# Edits to a minibinder against a helix-turn-helix regulator

The starting design was a 67-residue minibinder that laid its first helix and first strand against a helix-turn-helix transcriptional regulator from Oceanospirillales, or possibly one domain of it. All structures and outcomes described here were computed, and none was tested by experiment.

Target sequence: MNEPTNVQIINDNAGQPAFAVVPYSEWLKLSAHASDEALIPHEVVEIMVNKNVSLLSAWRRFKKLTQAEMGQRLNTTQAAVAQLEAVGNTPHEATLHRWANALNVSVDALRED

Starting binder: MPSLREILLEGKALADELGFSEDATVRPARPGDPAPEGVVTANEDEITLSFRIPNGDRLVIIRLIKR

Here is the predicted structure of the unmutated complex.
């Protein structure tokens, strides 16, 4: 018998649902989704507002990376990282995608506008 | 249109003024979420500001929690 692609219900003797059987791959998606519902979590927001820095800077700090280490990931200099993440800077779309890849986050998590 | 940083800084300033803690997050908007004008809800312990930012269709949720 083929498993459904989503959820299988096991009822008790009274005919009421007792358990839901979820394929392991779907359970991994649900567990990751439930544990990471925010696009920008509170901790990143906290860094941004308490240190009054850009969203890019807040994410870098949250990931515990120095500007030099971020530069290494982006194949650029510390000075370039500092300039890109400066308050008031509006990075190009291509820059946001490079940062998203380097930080392993969605590009939408890096947009301030 | 203020930036996300400016919006969140204003929320922090309000929390500080009231002596409340701030807990703010951003998530993708869903059907039924508030319009850009936003919604304010409150109870004895908490004020919640929820509004949509148009670019990227995201919901900002700012909770001001009474200490």
């Amino acid at each position: 018998m083929n498993e459904p692609t989503n959820v299988q219900i096991i009822n008790d003797n009274a005919g009421q649902p007792a358990f839901a059987v979820v394929p392991y791959s779907e359970w991994l998606k649900l567990s990751a989704h439930a544990s990471d519902e925010a696009l920008i979590p509170h901790e990143v927001v906290e860094i941004m507002v308490n240190k009054n820095v850009s969203l890019l800077s807040a994410w870098r700090r949250f990931k515990k990376l120095t500007q030099a280490e971020m530069g290494q990931r982006l194949n650029t200099t510390q000075a370039a990282v500092a300039q890109l993440e400066a308050v008031g800077n509006t990075p190009h779309e291509a820059t946001l995608h490079r940062w998203a890849n380097a930080l392993n986050v969605s590009v939408d998590a890096l947009r301030e506008d | 249109m203020p930036s996300l940083r400016e919006i969140l800084l204003e929320g922090k300033a309000l929390a500080d003024e009231l002596g409340f803690s701030e807990d703010a997050t951003v998530r993708p908007a869903r059907p039924g979420d508030p319009a850009p004008e936003g919604v304010v809800t409150a109870n004895e312990d908490e004020i919640t500001l929820s509004f949509r930012i148009p670019n990227g269709d995201r919901l900002v949720i700012i909770r001001l929690i009474k200490r």

The binder's helix covered target Val45, Met48 and Val49, while its strand paired with the backbone of target Leu39 and Ile40. Binder Leu4 and Arg58 held the target's C-terminal stretch, from Asp108 to Asp113. Each mutant was made from the best binder so far, called the parent.

## Leu9Asn + Lys12Thr + Arg58Tyr

Binder Leu9 and Lys12 rested on target Val49, and Arg58, on the fourth strand, hydrogen-bonded to the backbone of target Asp108, Arg111 and Asp113. With all three replaced, predicted affinity fell sharply. No reliable pose emerged, perhaps because two separate parts of the interface were disturbed at once.

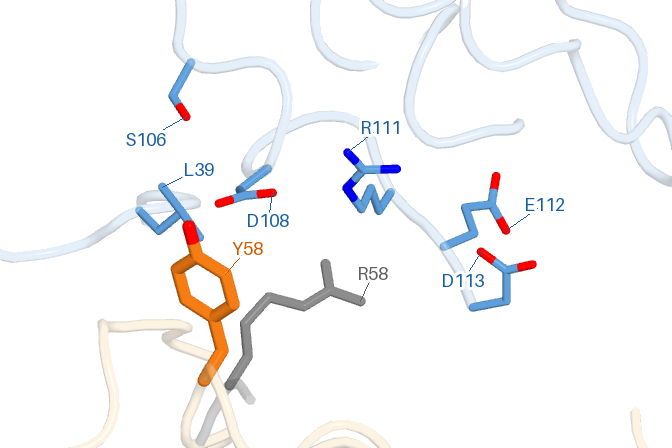
Arg58Tyr laid onto the parent's pose, with the old side chain gray, the new one orange, and target residues including Asp108, Arg111 and Asp113 blue. These views use one predicted model apiece and draw its polar contacts as dashes; the text goes by what most predictions agree on, which may be fewer bonds.

## Ala24Ile

Ala24, on the binder's first strand, only grazed target Pro41, His42 and Val45. The isoleucine mutant scored below the parent. It packed against target Val45 and made a backbone hydrogen bond to His42, gains that do not explain the loss.

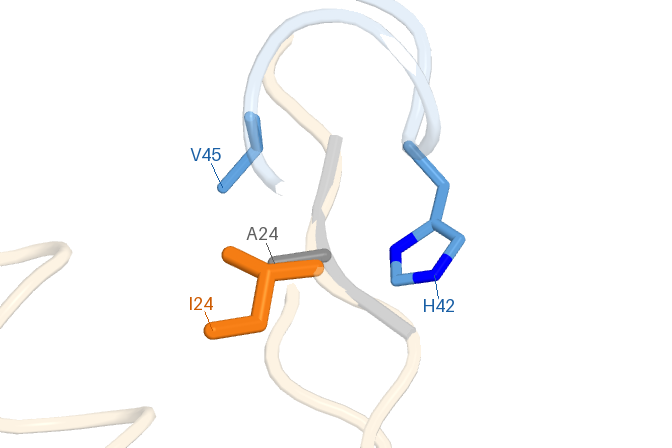
Ala24Ile in the new pose, beside target His42 and Val45.

## Leu8Trp + Ala24Gly + Arg58Glu

Binder Leu8 sat on target Val45 and Met48, Ala24 made little contact, and Arg58 held the target's C-terminal backbone. The calculation strongly disfavored this mutant and could not place it confidently. Glutamate may have been repelled by the acidic terminus, though a bulky tryptophan or flexible glycine could also have contributed.

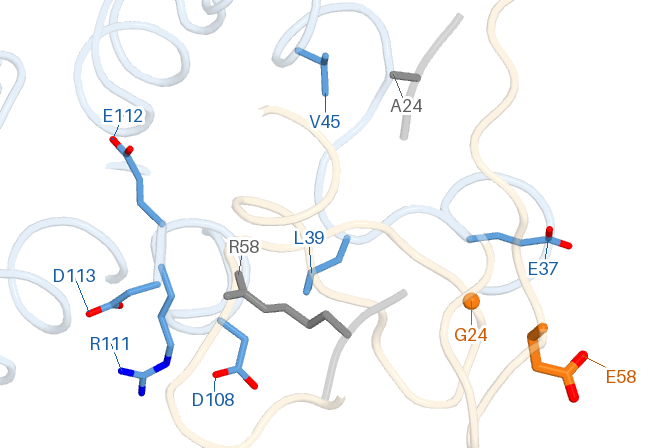
Arg58Glu and Ala24Gly laid onto the parent's pose, with target Val45, Asp108 and Asp113.

## Leu9Ile

Leu9, in the binder's helix, leaned on target Val49. With isoleucine there, predicted binding was stronger, and this mutant became the parent. Ile9 itself only brushed target Met48 and Val49, but the pose shifted: binder Leu4 reached target Ile40 and Leu55, and binder Arg5 bonded to the backbone of target Val53. The benefit probably came from this reseating.

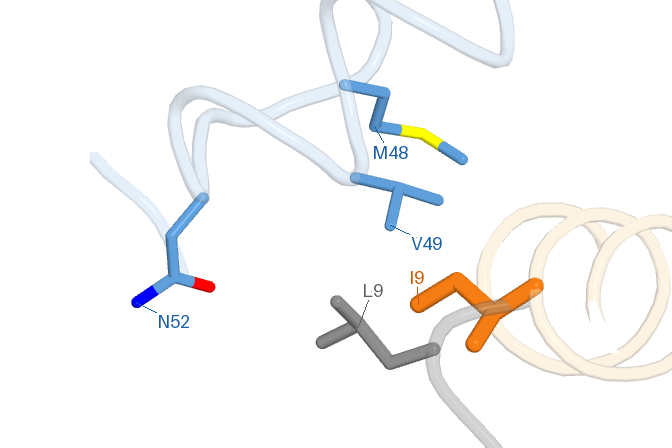
Leu9Ile beside target Met48, Val49 and Asn52.

## Leu4Ile

Binder Leu4 now touched target Ile40, Leu55, Ala109 and Glu112. Computed binding went down with isoleucine. Of those partners only Glu112 remained, along with its backbone hydrogen bond, and in the shifted pose binder Leu8 also lost target Ile40 and Leu55. Branching nearer the backbone may have kept the helix from settling into this hydrophobic patch.

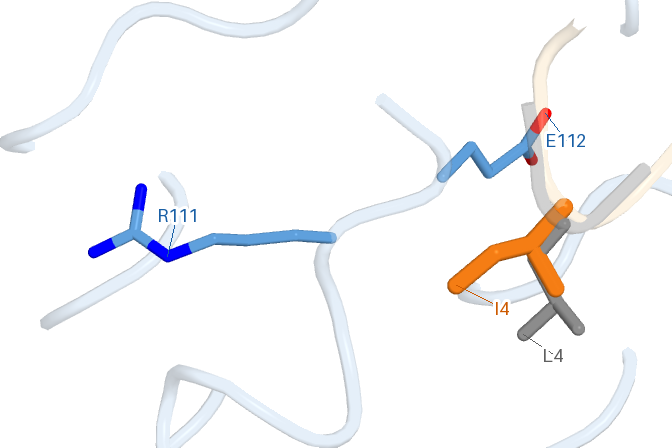
Leu4Ile in the new pose, beside target Arg111 and Glu112.

## Phe20Trp + Glu22Ile + Asp23Glu

Binder Phe20, in a loop, and Asp23, on the first strand, had no lasting target contact, while Glu22 skimmed target His42 and Val45. Predicted affinity rose, and all three edits were carried forward.

Ile22 packed against target His42 and Val45 and paired with the His42 backbone. Glu23 lay on target Leu39, while Trp20 still lacked a steady partner. Isoleucine suits both a strand and a nonpolar neighbor, which may explain the gain, although no edit was tested alone.

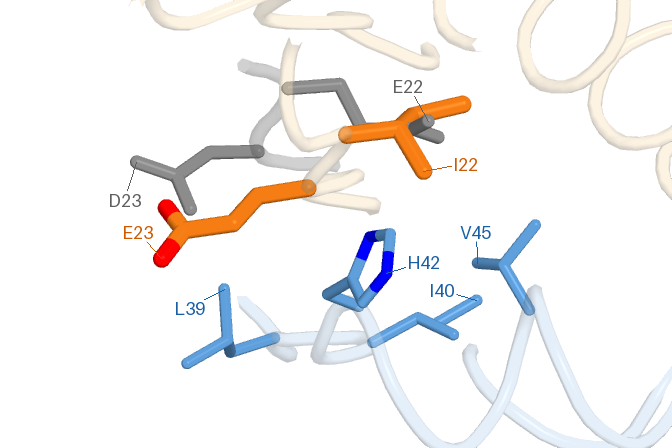
Glu22Ile and Asp23Glu with target Leu39, Ile40, His42 and Val45.

## Arg5Tyr + Ala24Val + Arg58Glu

Binder Arg5 lay on target Met48, hydrogen-bonded to Asn52 and Val53, and formed a salt bridge with Glu112. Binder Ala24 paired with target Ile40, and Arg58 held the target's terminus. The mutant scored far below the parent and had no dependable pose. Losing both arginines near an acidic segment was a plausible cause.

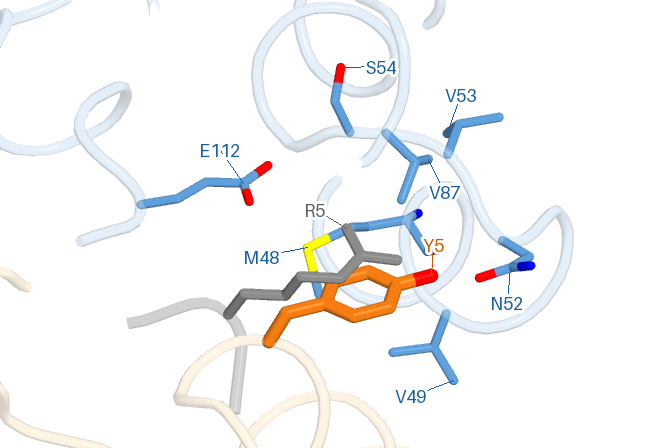
Arg5Tyr laid onto the parent's pose, near target Met48, Asn52 and Glu112.

## Leu8Val + Ala24Met + Arg58Tyr

Binder Leu8 touched target Val45, Met48 and Leu55, Ala24 lay on target Ile40, and Arg58 bonded along the target's terminus. Predicted binding was weaker after these edits. Met24 preserved the strand pairing, but Val8 scarcely reached the target, and Tyr58 hydrogen-bonded only to target Arg111. Shorter reach at position 8 and lost bonds at 58 probably shared the cost.

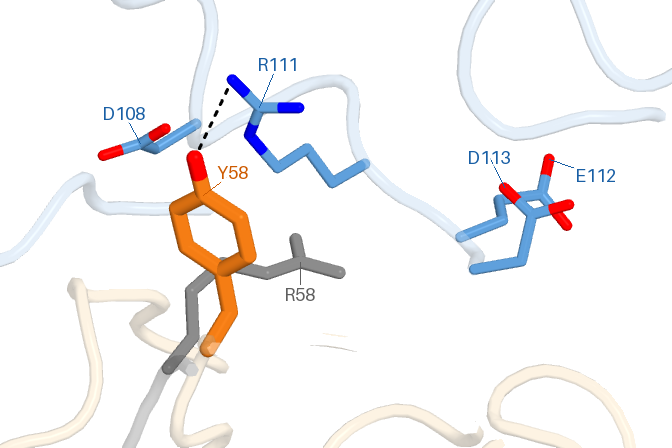
Arg58Tyr with target Asp108, Arg111, Glu112 and Asp113.

## Glu23Thr + Arg27Glu + Arg67Glu

On the binder's first strand, Glu23 touched target Leu39 and Arg27 touched target Asp36 and Glu37. The binder's last residue, Arg67, grazed target His42. The calculation disfavored the mutant. Thr23 made only glancing contact and neither new glutamate held the target. Like-charge repulsion at position 27 may have contributed.

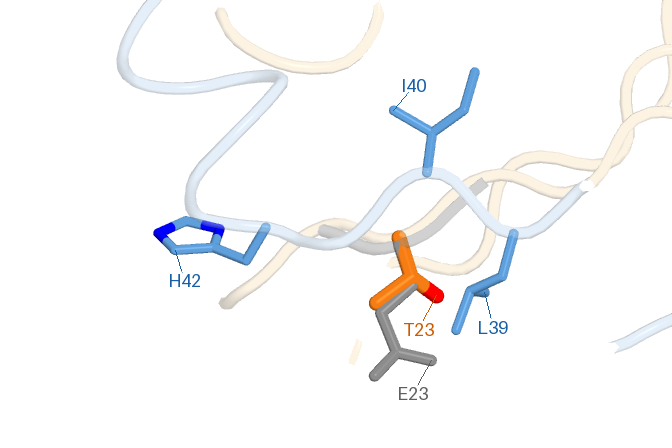
Glu23Thr beside target Leu39, Ile40 and His42.

## Leu4Trp

Binder Leu4 lay against target Leu55 and Glu112. With tryptophan in its place, predicted affinity fell. The ring kept those partners and added target Ile40 and Arg111, but binder Leu8 lost target Leu55 and binder Ile22 stopped packing against target His42. The larger residue seems to have gained contacts at the expense of others.

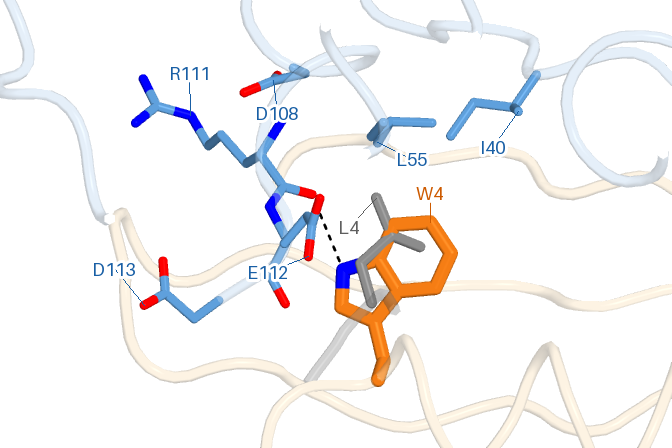
Leu4Trp among target Ile40, Leu55, Arg111 and Glu112.

## Leu4Ile + Lys12Gly + Ile22Ala

Binder Leu4 touched target Leu55 and Glu112, Lys12 spanned target Val45, Glu46 and Val49, and Ile22 covered target His42 and Val45. Computed binding was essentially unchanged, and the parent was retained.

Ile4 kept target Glu112, while Gly12 and Ala22 made only faint contact. A new backbone bond from binder Arg5 to target Glu112, and packing of binder Leu8 against target Ile40, may have compensated. In this combination, neither the Lys12 nor the Ile22 side chain appeared essential.

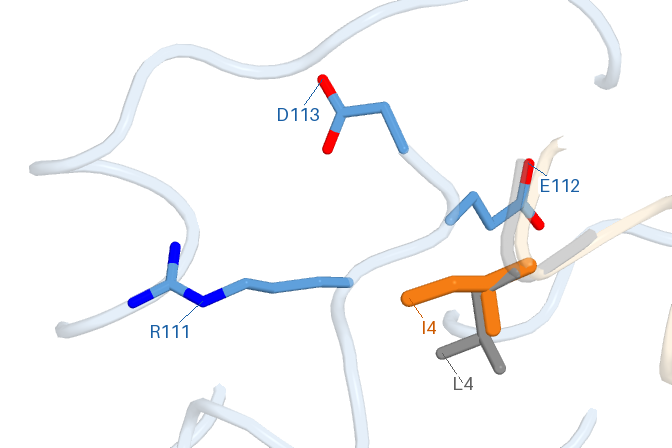
Leu4Ile in the new pose, with target Arg111, Glu112 and Asp113.

## Arg5Glu + Ala24Pro + Arg58Glu

Both binder arginines engaged the target's C-terminal stretch, and Ala24 shared a backbone hydrogen bond with target Ile40. Predicted binding was much weaker, with no trustworthy pose. The glutamates probably met repulsion from the target's carboxylates, and proline lacks the amide hydrogen used in strand pairing.

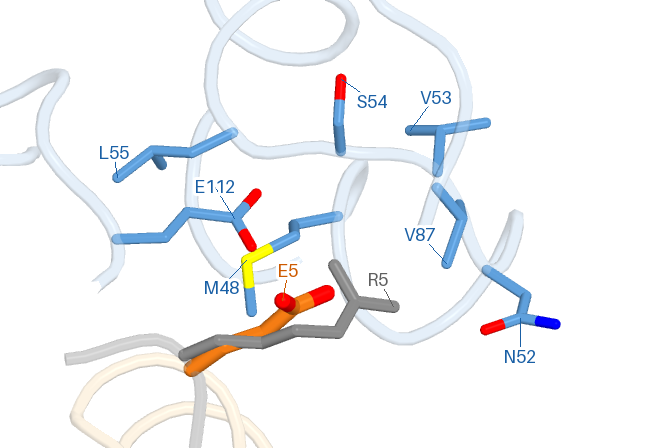
Arg5Glu laid onto the parent's pose, near target Met48, Asn52 and Glu112.

## Glu10Arg + Glu37Pro + Gly38Glu

Binder Glu10, in the helix, and Glu37 and Gly38, on the second strand, had no persistent target contacts. The mutant scored about level with the parent and was not kept. The new residues also stayed clear of the target, which likely explains the indifference.

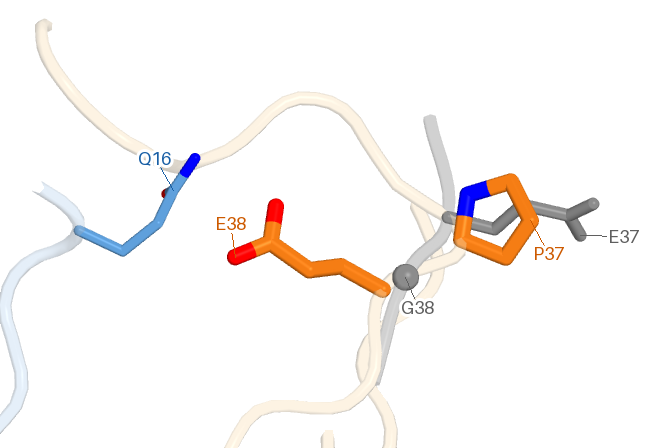
Gly38Glu and Glu37Pro in the new pose, with target Gln16.

## Arg5His + Ile22Leu + Val26Thr

Binder Arg5 bridged target Asn52, Val53 and Glu112, Ile22 covered target His42 and Val45, and Val26 paired with target Ala38 and touched Asp108. Computed binding went down steeply. Leu22 and Thr26 retained backbone bonds, and His5 still lay on target Met48, but the bonds to Asn52 and Val53 and the salt bridge were gone. Histidine, shorter and mostly neutral, was probably a poor substitute.

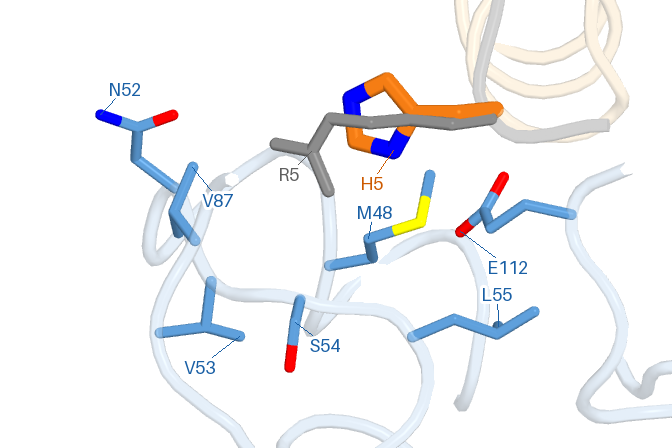
Arg5His with target Met48, Asn52, Val53 and Glu112.

## Leu8Ile + Asn55Lys + Arg58Ala

Binder Leu8 sat on target Val45, Met48 and Leu55, loop residue Asn55 touched target Asp113, and Arg58 bonded to the target's terminal backbone. This mutant was heavily disfavored by the calculation. Lys55 kept its partner, but Ile8 lost target Leu55 and Ala58 made no lasting contact. The missing arginine bonds may have compounded the poorer helix packing.

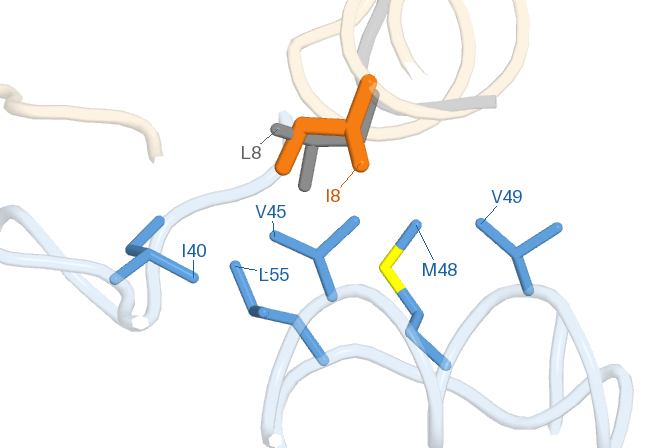
Leu8Ile among target Val45, Met48 and Leu55.

## Arg5Asn + Ala24Met + Val26Ser

Binder Arg5 linked target Asn52, Val53 and Glu112, while Ala24 and Val26 paired with target Ile40 and Ala38. Predicted affinity fell a long way, and the pose was uncertain. Asparagine probably could not span the arginine's partners, and serine favors a strand less than valine does.

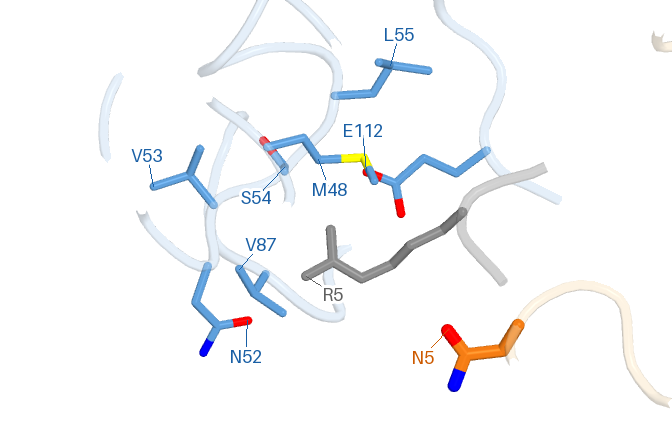
Arg5Asn laid onto the parent's pose, near target Asn52, Val53 and Glu112.

## Ser3Thr + Ile61Thr + Ile65Arg

Binder Ser3, just before the helix, brushed target Glu112 and Asp113. Ile61 and Ile65, on the binder's fourth strand, had no steady target partners. The calculation favored this mutant, which became the parent.

Thr3 packed against target Asp113, while Thr61 and Arg65 remained off the interface. Binder Arg5 gained a backbone bond with target Glu112, Val26 reached target Ile40, and Arg67 hydrogen-bonded to target His42. Threonine's added methyl group may have helped, but indirect effects of the other edits cannot be excluded.

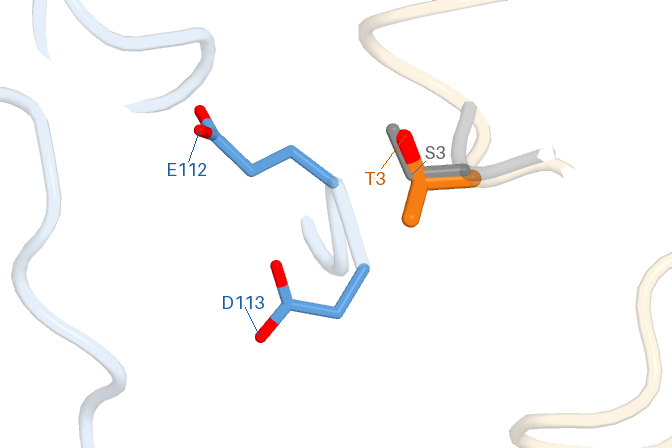
Ser3Thr beside target Glu112 and Asp113.

## Leu4Val + Leu8Phe + Glu23His

Binder Leu4 and Leu8 met at target Leu55, and Glu23 lay on target Leu39. The mutant scored far below the parent. In a shifted pose, Val4 moved to target Val45 and Met48, Phe8 to His42, Val45 and Val49, and His23 to His42. Binder Arg5 lost its hydrogen bonds with target Asn52 and the Glu112 backbone, suggesting that the resized side chains had displaced the helix.

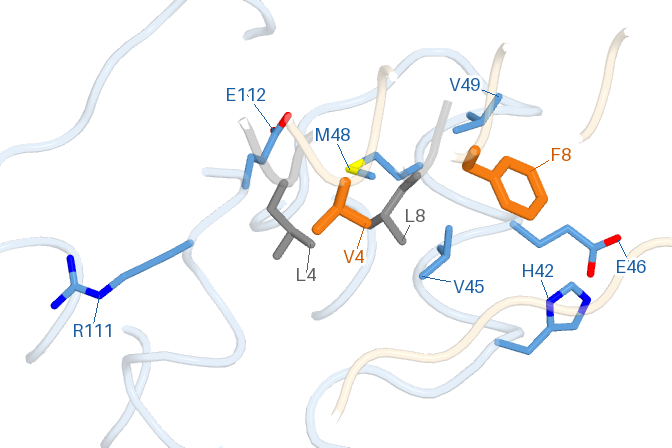
Leu4Val and Leu8Phe with target His42, Val45, Met48 and Val49.

## The final design and what the target wants

The best design carried Ser3Thr + Leu9Ile + Phe20Trp + Glu22Ile + Asp23Glu + Ile61Thr + Ile65Arg. Its predicted binding was far stronger than that of the start, and its interface was modelled with confidence.

Final binder: MPTLREILIEGKALADELGWSIEATVRPARPGDPAPEGVVTANEDEITLSFRIPNGDRLVTIRLRKR

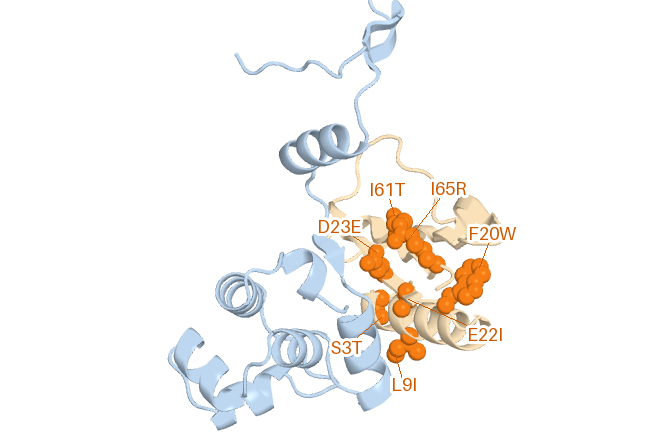
The final complex, with the target pale blue, the binder pale orange, and side chains that differ from the start as orange spheres.

The predictions favor leucine at binder positions 4 and 8, where the pair covers target Val45, Met48 and Leu55. Neither β-branched nor aromatic replacements improved on it, and loss of the contact between binder Leu8 and target Leu55 recurred among disfavored mutants.

They also favor arginine at binder positions 5 and 58, long and positive enough to offer several hydrogen bonds around the target's acidic terminus. Every mutant lacking either scored below its parent, although these edits always came with others.

Along binder positions 22 to 26, the predictions favor a strand that pairs with the backbone of target His42, Ile40 and Ala38, with a small alanine at 24 and valine at 26. They argue against bulk or proline at 24 and against acidic side chains at 5, 58 and possibly 27. Extra contacts at one position appear to be worth little if they unseat the rest of the interface.